Scientist: One arginine in a target helix meets both acidic and aromatic side chains of the starting design, a 93-residue minibinder. The target is a YkgJ family cysteine cluster protein from a Euryarchaeota archaeon, possibly just one domain of it.

Target: MRNRWWSAGLRFECQPDCGACCSSNGGIVYLNADEVKRIAKHEGLDAKRWVKERASRSRNGRIVLGHRADGACIYLEEDSKCSIHEFKPTQCKAFPWWRENLRTPGSWAKVKRECPGIDDPDAPLIDPNTIRGWMSRDDQVSRGIKRI

Starting binder: GMYVQLVDQNGNPQPESPDEYQLDEEERREARRYYKKVRKDKEFREAFKEAVKTGQEQNADVTDDDGKKYDVDVVPIKRPDGELLIRLFIMPD

What surrounds that arginine?

Colleague: It is the target's R99, in a site rich in positive charge. The binder's E57 and D73 form salt bridges with it, and F89 rests against it. Elsewhere, the binder's loop around Q22 runs alongside the target's tail. All structures and binding outcomes here are computed, not measured.

Scientist: What does E20→S/D24→N do in that loop?

Colleague: Predicted binding is weaker. The binder's E20 only grazes the target, but D24 forms a salt bridge with the target's K146. The variant has no reliable placement, so its contacts are unknown. Removing negative charge beside a basic surface is a plausible cost.

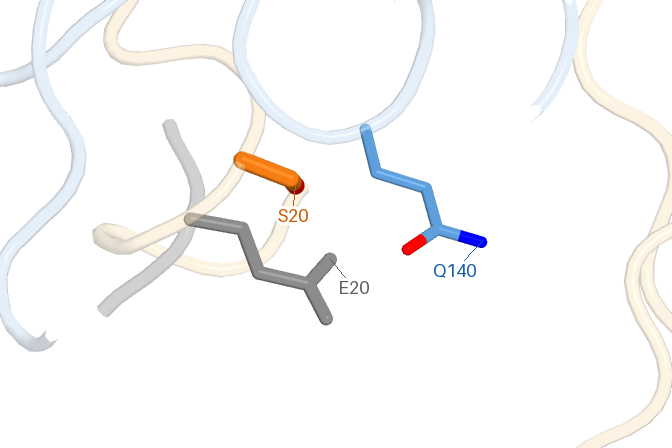
E20→S laid onto the earlier pose near target Q140, with the old side chain gray, the new one orange and target residues blue. These views use one predicted model apiece and draw its polar contacts as dashes; the text follows the consensus of the predictions, so the two can differ.

Scientist: And Y34→F/M91→W?

Colleague: The calculation favors it, and it becomes the working design. Position 34, in the binder's first helix, makes no steady contact either way. On the fourth strand, M91 lies against the target's R103, whereas W91 reaches both R99 and R103, although backbone hydrogen bonds to R103 disappear. A broad aromatic ring suits arginine's flat, charged end, which may explain the gain, but the substitutions are not tested separately.

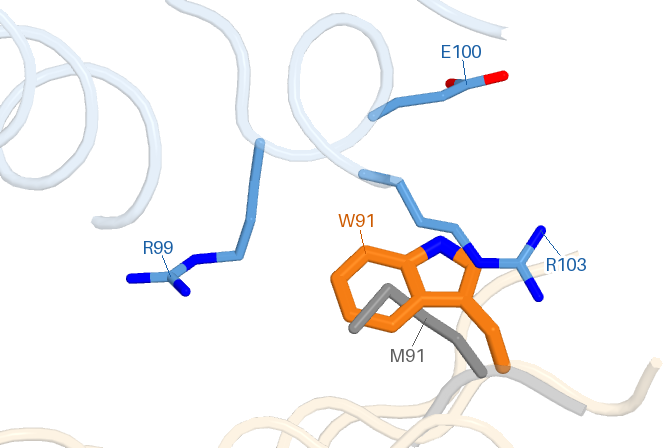
M91→W with target R99, E100 and R103.

Scientist: How does Q9→K/E20→D/D93→Q fare?

Colleague: It is predicted to boost binding, so all three substitutions carry forward. Binder position 9 stays clear of the target, and position 93 trades a salt bridge with R103 for a hydrogen bond. Where E20 has no steady partner, the shorter D20 hydrogen-bonds to the target's N32. Its neighbor D19 settles against the target's A33 with a backbone hydrogen bond, while the binder's M2 loses one to R143. Better seating of the loop may be the benefit, though no single substitution can take the credit.

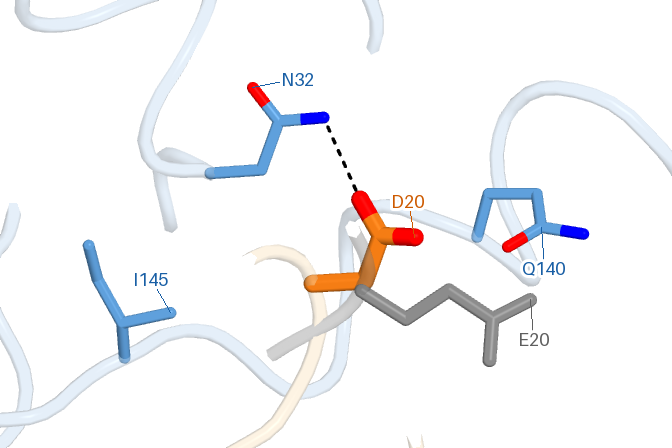
E20→D with target N32, Q140 and I145, the old binder laid onto the new pose.

Scientist: What about N59→D, on the second strand?

Colleague: That design is a poorer predicted binder. N59 only brushes the target's M1 and R4, while D59 lies against R4 without forming a salt bridge. The contacts don't explain the decline, but an extra acid near an arginine is evidently no automatic gain.

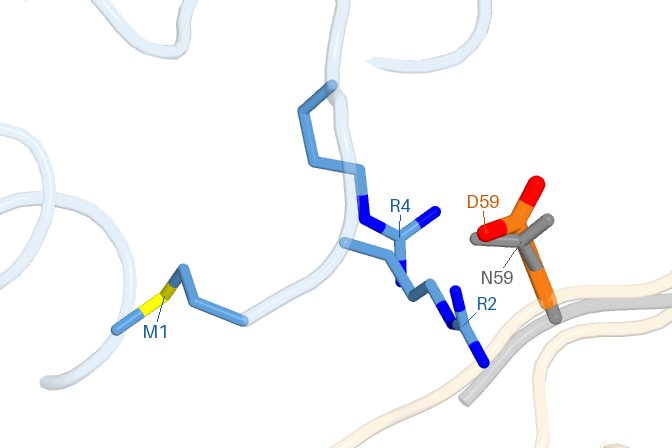
N59→D with target M1, R2 and R4.

Scientist: What happens with Q22→D/I90→V?

Colleague: Predicted binding is much weaker. The binder's Q22 hydrogen-bonds to the backbone of the target's G144, K146 and R147. D22 loses those bonds, keeping its backbone bond to R62 and its contact with I145, and the binder's D19 and D20 let go of A33 and N32. Position 90 has no steady contact in either form. Aspartate is shorter than glutamine and lacks its donor group, so it probably fits this tail poorly.

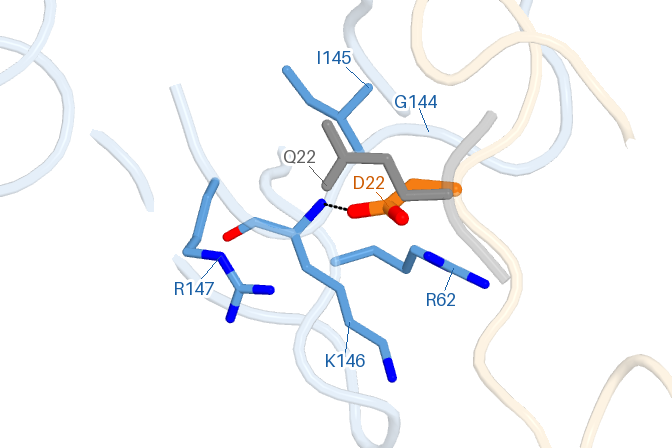
Q22→D with target R62, G144, I145, K146 and R147.

Scientist: And P18→D/V75→L?

Colleague: The calculation strongly disfavors it. In the binder's loop, P18 skims the target's I145, and D18 merely skims S142. On the third strand, L75 presses against the target's D139, which V75 hardly reaches. The binder shifts and loses its hold on N32 and A33. Either the added bulk or the loss of proline's stiffness could be responsible.

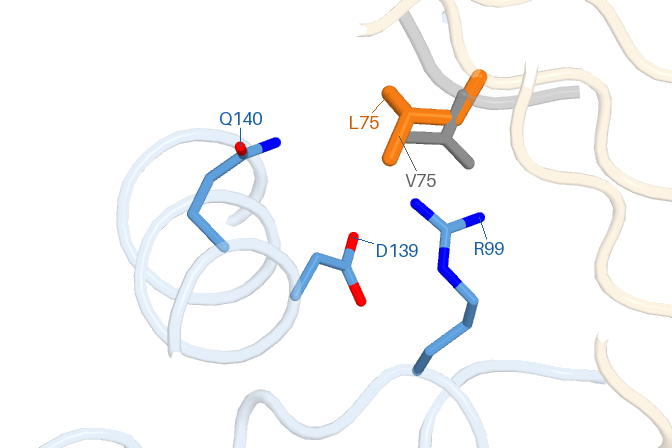
V75→L with target R99, D139 and Q140.

Scientist: What comes of D20→Q/Y21→E?

Colleague: It is predicted to diminish binding. The binder's D20 bonds to N32, and Y21 lies against the target's R62 and R143, but neither replacement finds a steady partner. The neighboring D19 also loses A33, and Q22 loses its backbone bond to R62. This suggests that shape matters in the loop, beyond charge.

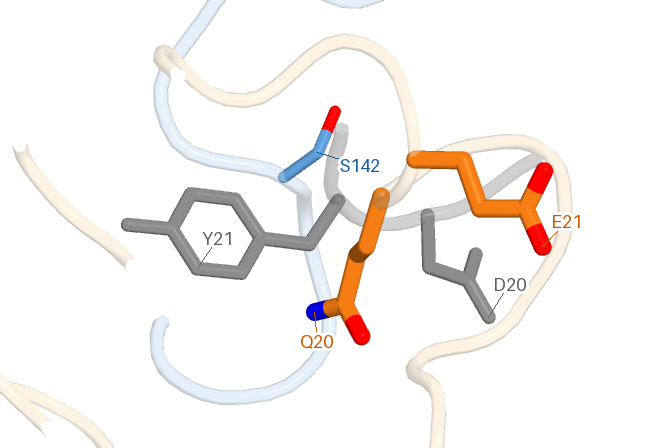
D20→Q/Y21→E with target S142, the old binder laid onto the new pose.

Scientist: How about V4→S/R87→Q/F89→L, on the binder's strands?

Colleague: This is a far poorer predicted binder. V4 and R87 both lie against the target's R143, and F89 against R99 and D139. Removing R87 should relieve repulsion between like charges, but all three side chains shrink, perhaps giving up too much contact surface. The variant has no dependable pose to check that against.

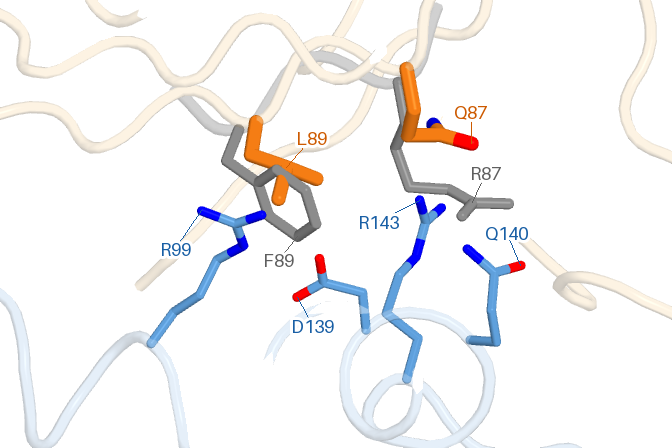
F89→L and R87→Q with target R99, D139, Q140 and R143.

Scientist: And P18→L/Y21→V/E57→Y?

Colleague: Predicted binding is far weaker. The design gives up the binder's loop proline, the Y21 ring against R62 and R143, and the E57 charge that pairs with the target's R4 and R99. Its position on the target is uncertain, and these possible costs cannot be separated.

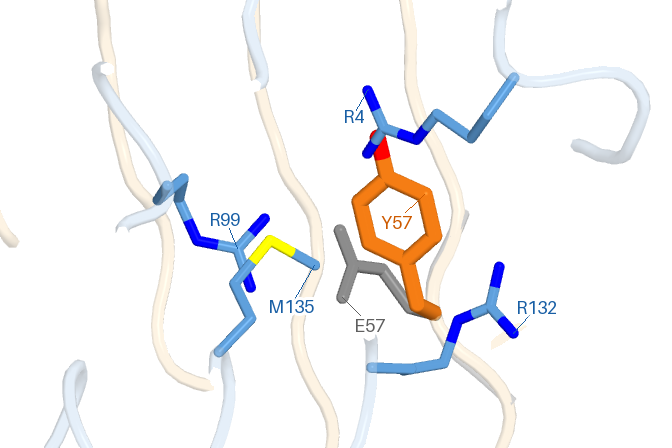
E57→Y laid onto the earlier pose, with target R4, R99, R132 and M135.

Scientist: What does E57→F/F89→L give?

Colleague: Predicted binding is about unchanged, and the working design stays. F57 exchanges the salt bridges for contact with the target's R132, G133 and S136, while L89 moves from R99 and D139 to Q140. The binder shifts, gaining a salt bridge from D19 to the target's K37 and contacts through M2, but losing hydrogen bonds from D20 and Q22. The gains may offset the losses.

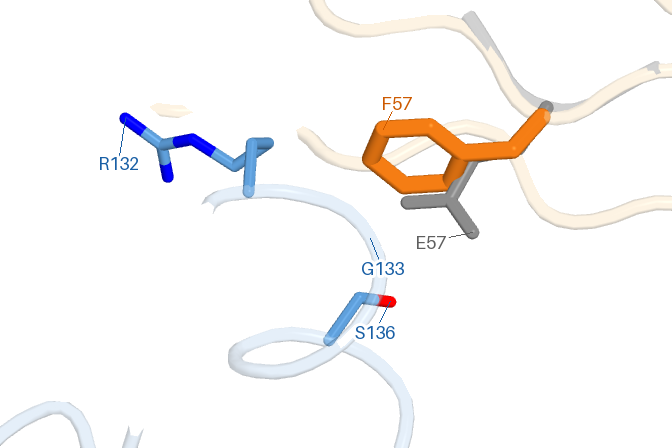
E57→F with target R132, G133 and S136, the old binder laid onto the new pose.

Scientist: And R39→K, in the first helix?

Colleague: It is a better predicted binder and becomes the working design. Neither side chain makes steady contact with the target. Elsewhere, the binder's E57 adds a salt bridge to R132, alongside R4 and R99. Any effect is presumably indirect, and the contacts don't show how it arises.

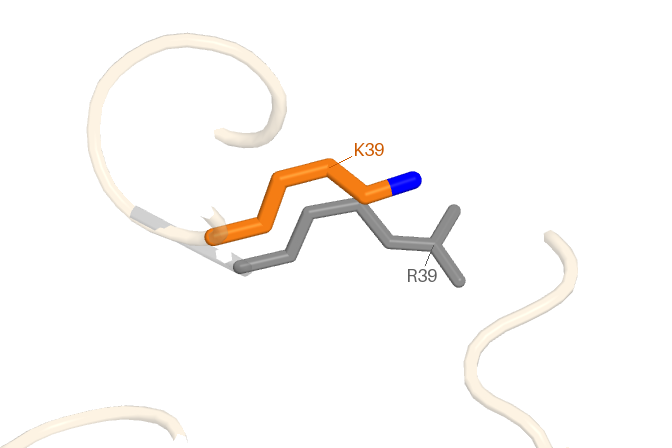
R39→K, with no target residue close enough to be drawn.

Scientist: Where does E27→K/N59→E/R87→E land?

Colleague: It is heavily disfavored by the calculation. The binder's E27, in the first helix, pairs with the target's R62 and K146, whereas K27 has no steady partner. E59 trades a hydrogen bond to R2 for a salt bridge with R4. E87 gains a bridge to R143 but sits near the target's acidic D139. The pose shifts, and the N32 and A33 contacts go. The new bridges apparently cannot make up for these costs.

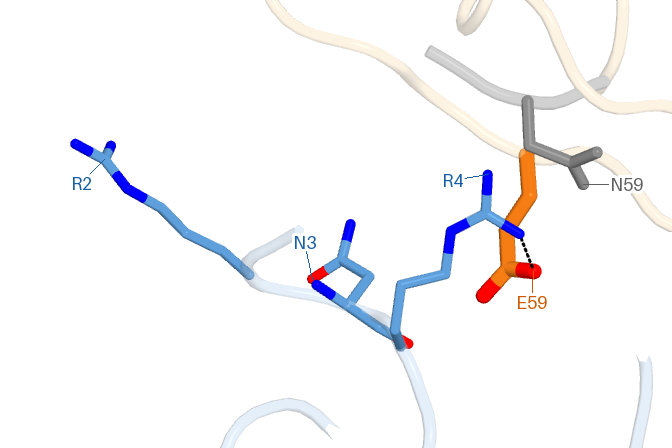
N59→E with target R2, N3 and R4.

Scientist: What about M2→Q/Q22→D?

Colleague: The pair is predicted to diminish binding sharply. Binder position 2 is marginal to the interface either way. D22 again loses the bonds to G144, K146 and R147, and the N32 and A33 contacts vanish, although Y21 gains contact with the target's D139. Seeing this with different accompanying substitutions points toward Q22→D as the cause.

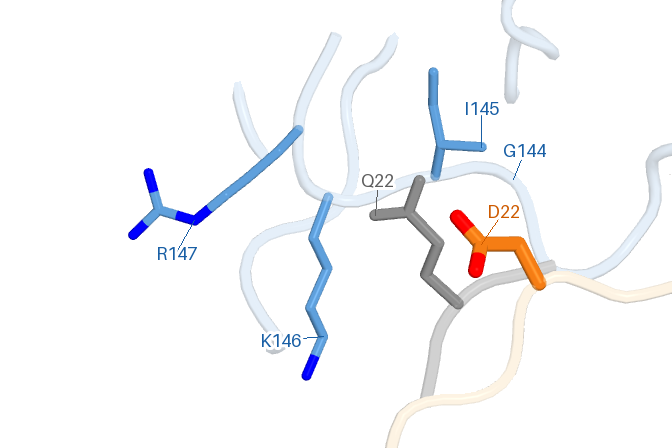
Q22→D with target G144, I145, K146 and R147.

Scientist: And Q22→L/D24→A/D61→T?

Colleague: Predicted binding drops far below the working design's. Leucine's side chain cannot hydrogen-bond, and L22 only grazes the target's tail. A24 loses the salt bridge to K146, and T61, on the second strand, loses the one to R2. The loop also releases N32 and A33. Several polar links go together, so their shares are unknown.

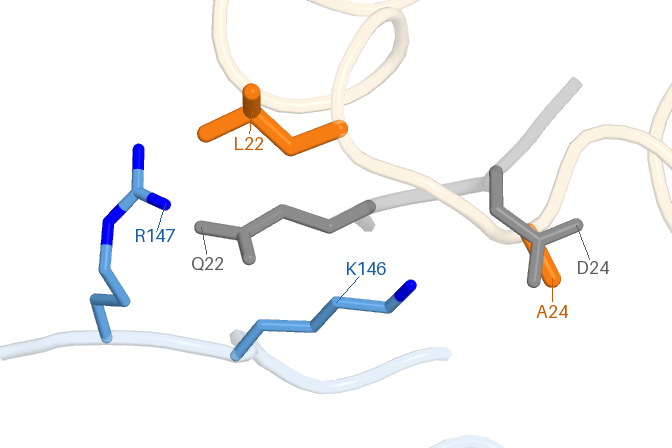
Q22→L/D24→A with target K146 and R147, the old binder laid onto the new pose.

Scientist: How does P18→L/E27→R/D73→N do?

Colleague: It is a much poorer predicted binder. Besides replacing the loop proline, it puts positive charge where E27 pairs with the target's R62 and K146, and neutralizes D73, the partner of R4 and R99. Poorer charge matching is a likely reason, though no trustworthy pose emerges.

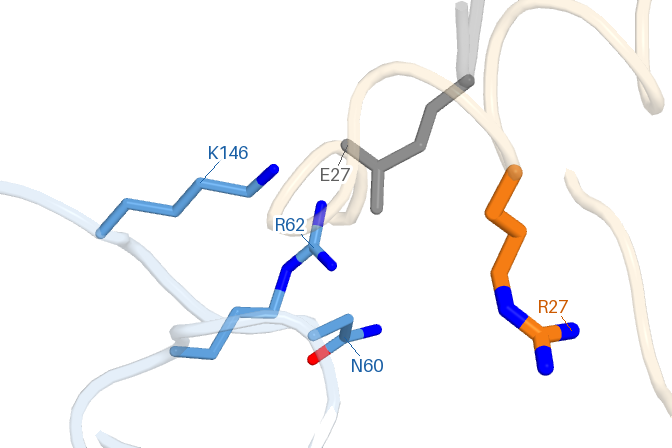
E27→R laid onto the earlier pose, with target N60, R62 and K146.

Scientist: And E57→D by itself?

Colleague: The calculation disfavors it by a wide margin. D57 keeps the salt bridges to the target's R4, R99 and R132, and the binder even gains contacts with M1, R2 and R4. The contacts don't explain the result. A side chain one carbon shorter might reach the same partners with poorer geometry.

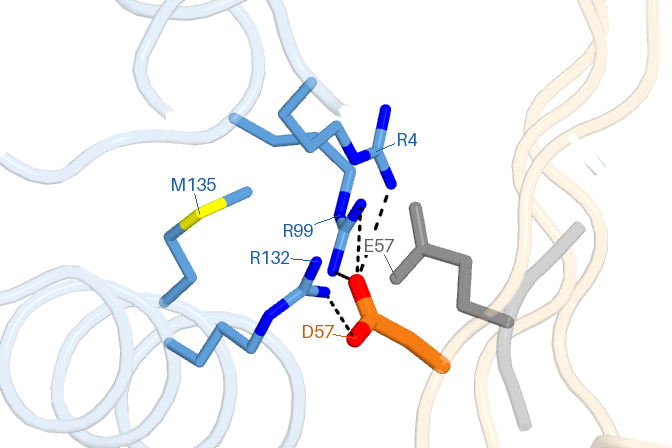
E57→D with target R4, R99, R132 and M135.

Scientist: What follows from D19→V/E27→W/F89→L?

Colleague: Much weaker predicted binding. The substitutions alter the binder residue lying against A33, remove the acid facing R62 and K146, and take the ring away from R99. The variant cannot be placed reliably. Since F89→L is tolerated alongside E57→F, the other two are suspects, but neither is isolated.

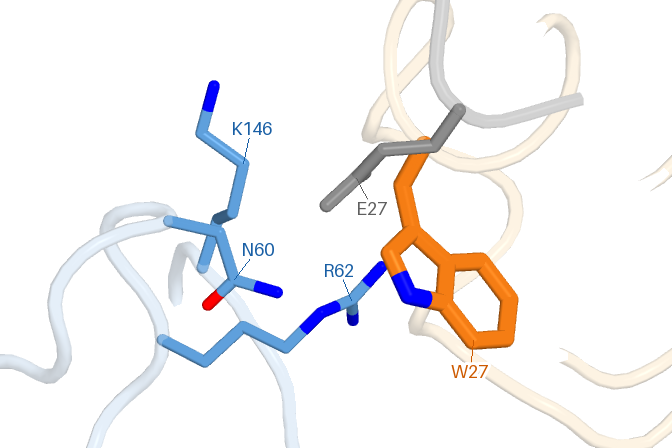
E27→W with target N60, R62 and K146.

Scientist: And E57→I?

Colleague: That is predicted to diminish binding greatly. Isoleucine cannot form glutamate's salt bridges with R4, R99 and R132, and no clear pose results. It may also lack the broad surface that lets phenylalanine find other contacts in the E57→F/F89→L design.

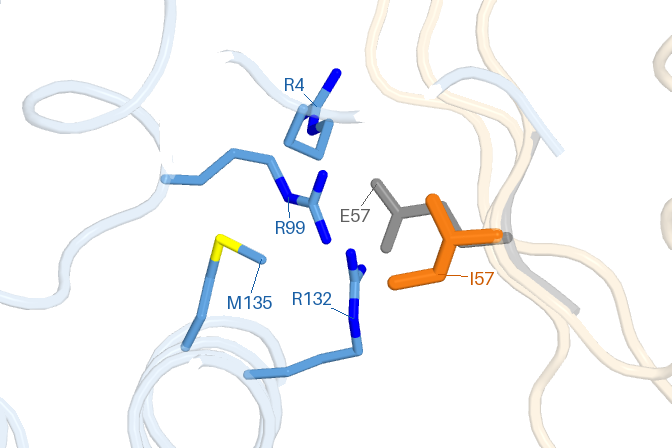
E57→I laid onto the earlier pose, with target R4, R99, R132 and M135.

Scientist: Which design is best overall?

Colleague: The one carrying Q9→K/E20→D/Y34→F/R39→K/M91→W/D93→Q. Its predicted binding is far stronger than the start's, and its interface is modeled with confidence.

Final binder: GMYVQLVDKNGNPQPESPDDYQLDEEERREARRFYKKVKKDKEFREAFKEAVKTGQEQNADVTDDDGKKYDVDVVPIKRPDGELLIRLFIWPQ

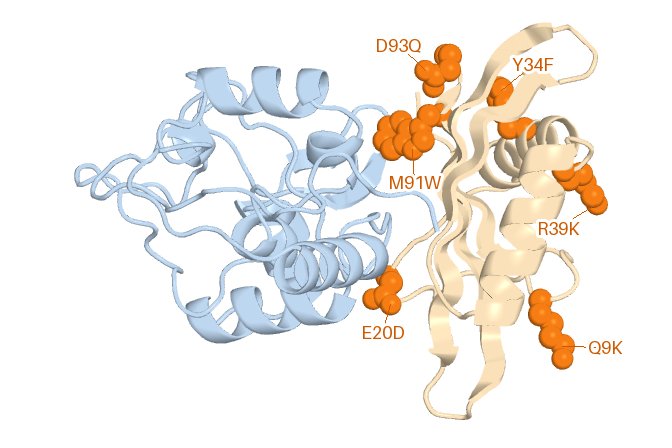
The final complex, with the target pale blue, the binder pale orange and the side chains that differ from the start as orange spheres.

Scientist: So what does this target want from a binder?

Colleague: The predictions favor well-placed acids facing its basic residues. The binder's E57 meets R4, R99 and R132, and D73 meets R4 and R99. D24 pairs with K146, E27 with R62 and K146, D61 with R2, and D71 with R103. The favored designs also lay aromatic rings against the target's arginines, with Y21 on R62 and R143, F89 on R99, and W91 on R99 and R103. In the binder's loop, they keep glutamine at 22 to hydrogen-bond along the tail, with D19 and D20 seated on the target's A33 and N32.

The calculations argue against aspartate or isoleucine at 57 and aspartate at 59. With less certainty, since those substitutions come in groups, they argue against replacing P18 or Q22, neutralizing D24, or putting positive charge at 27. They favor negative charge where the side chain's length and position also fit.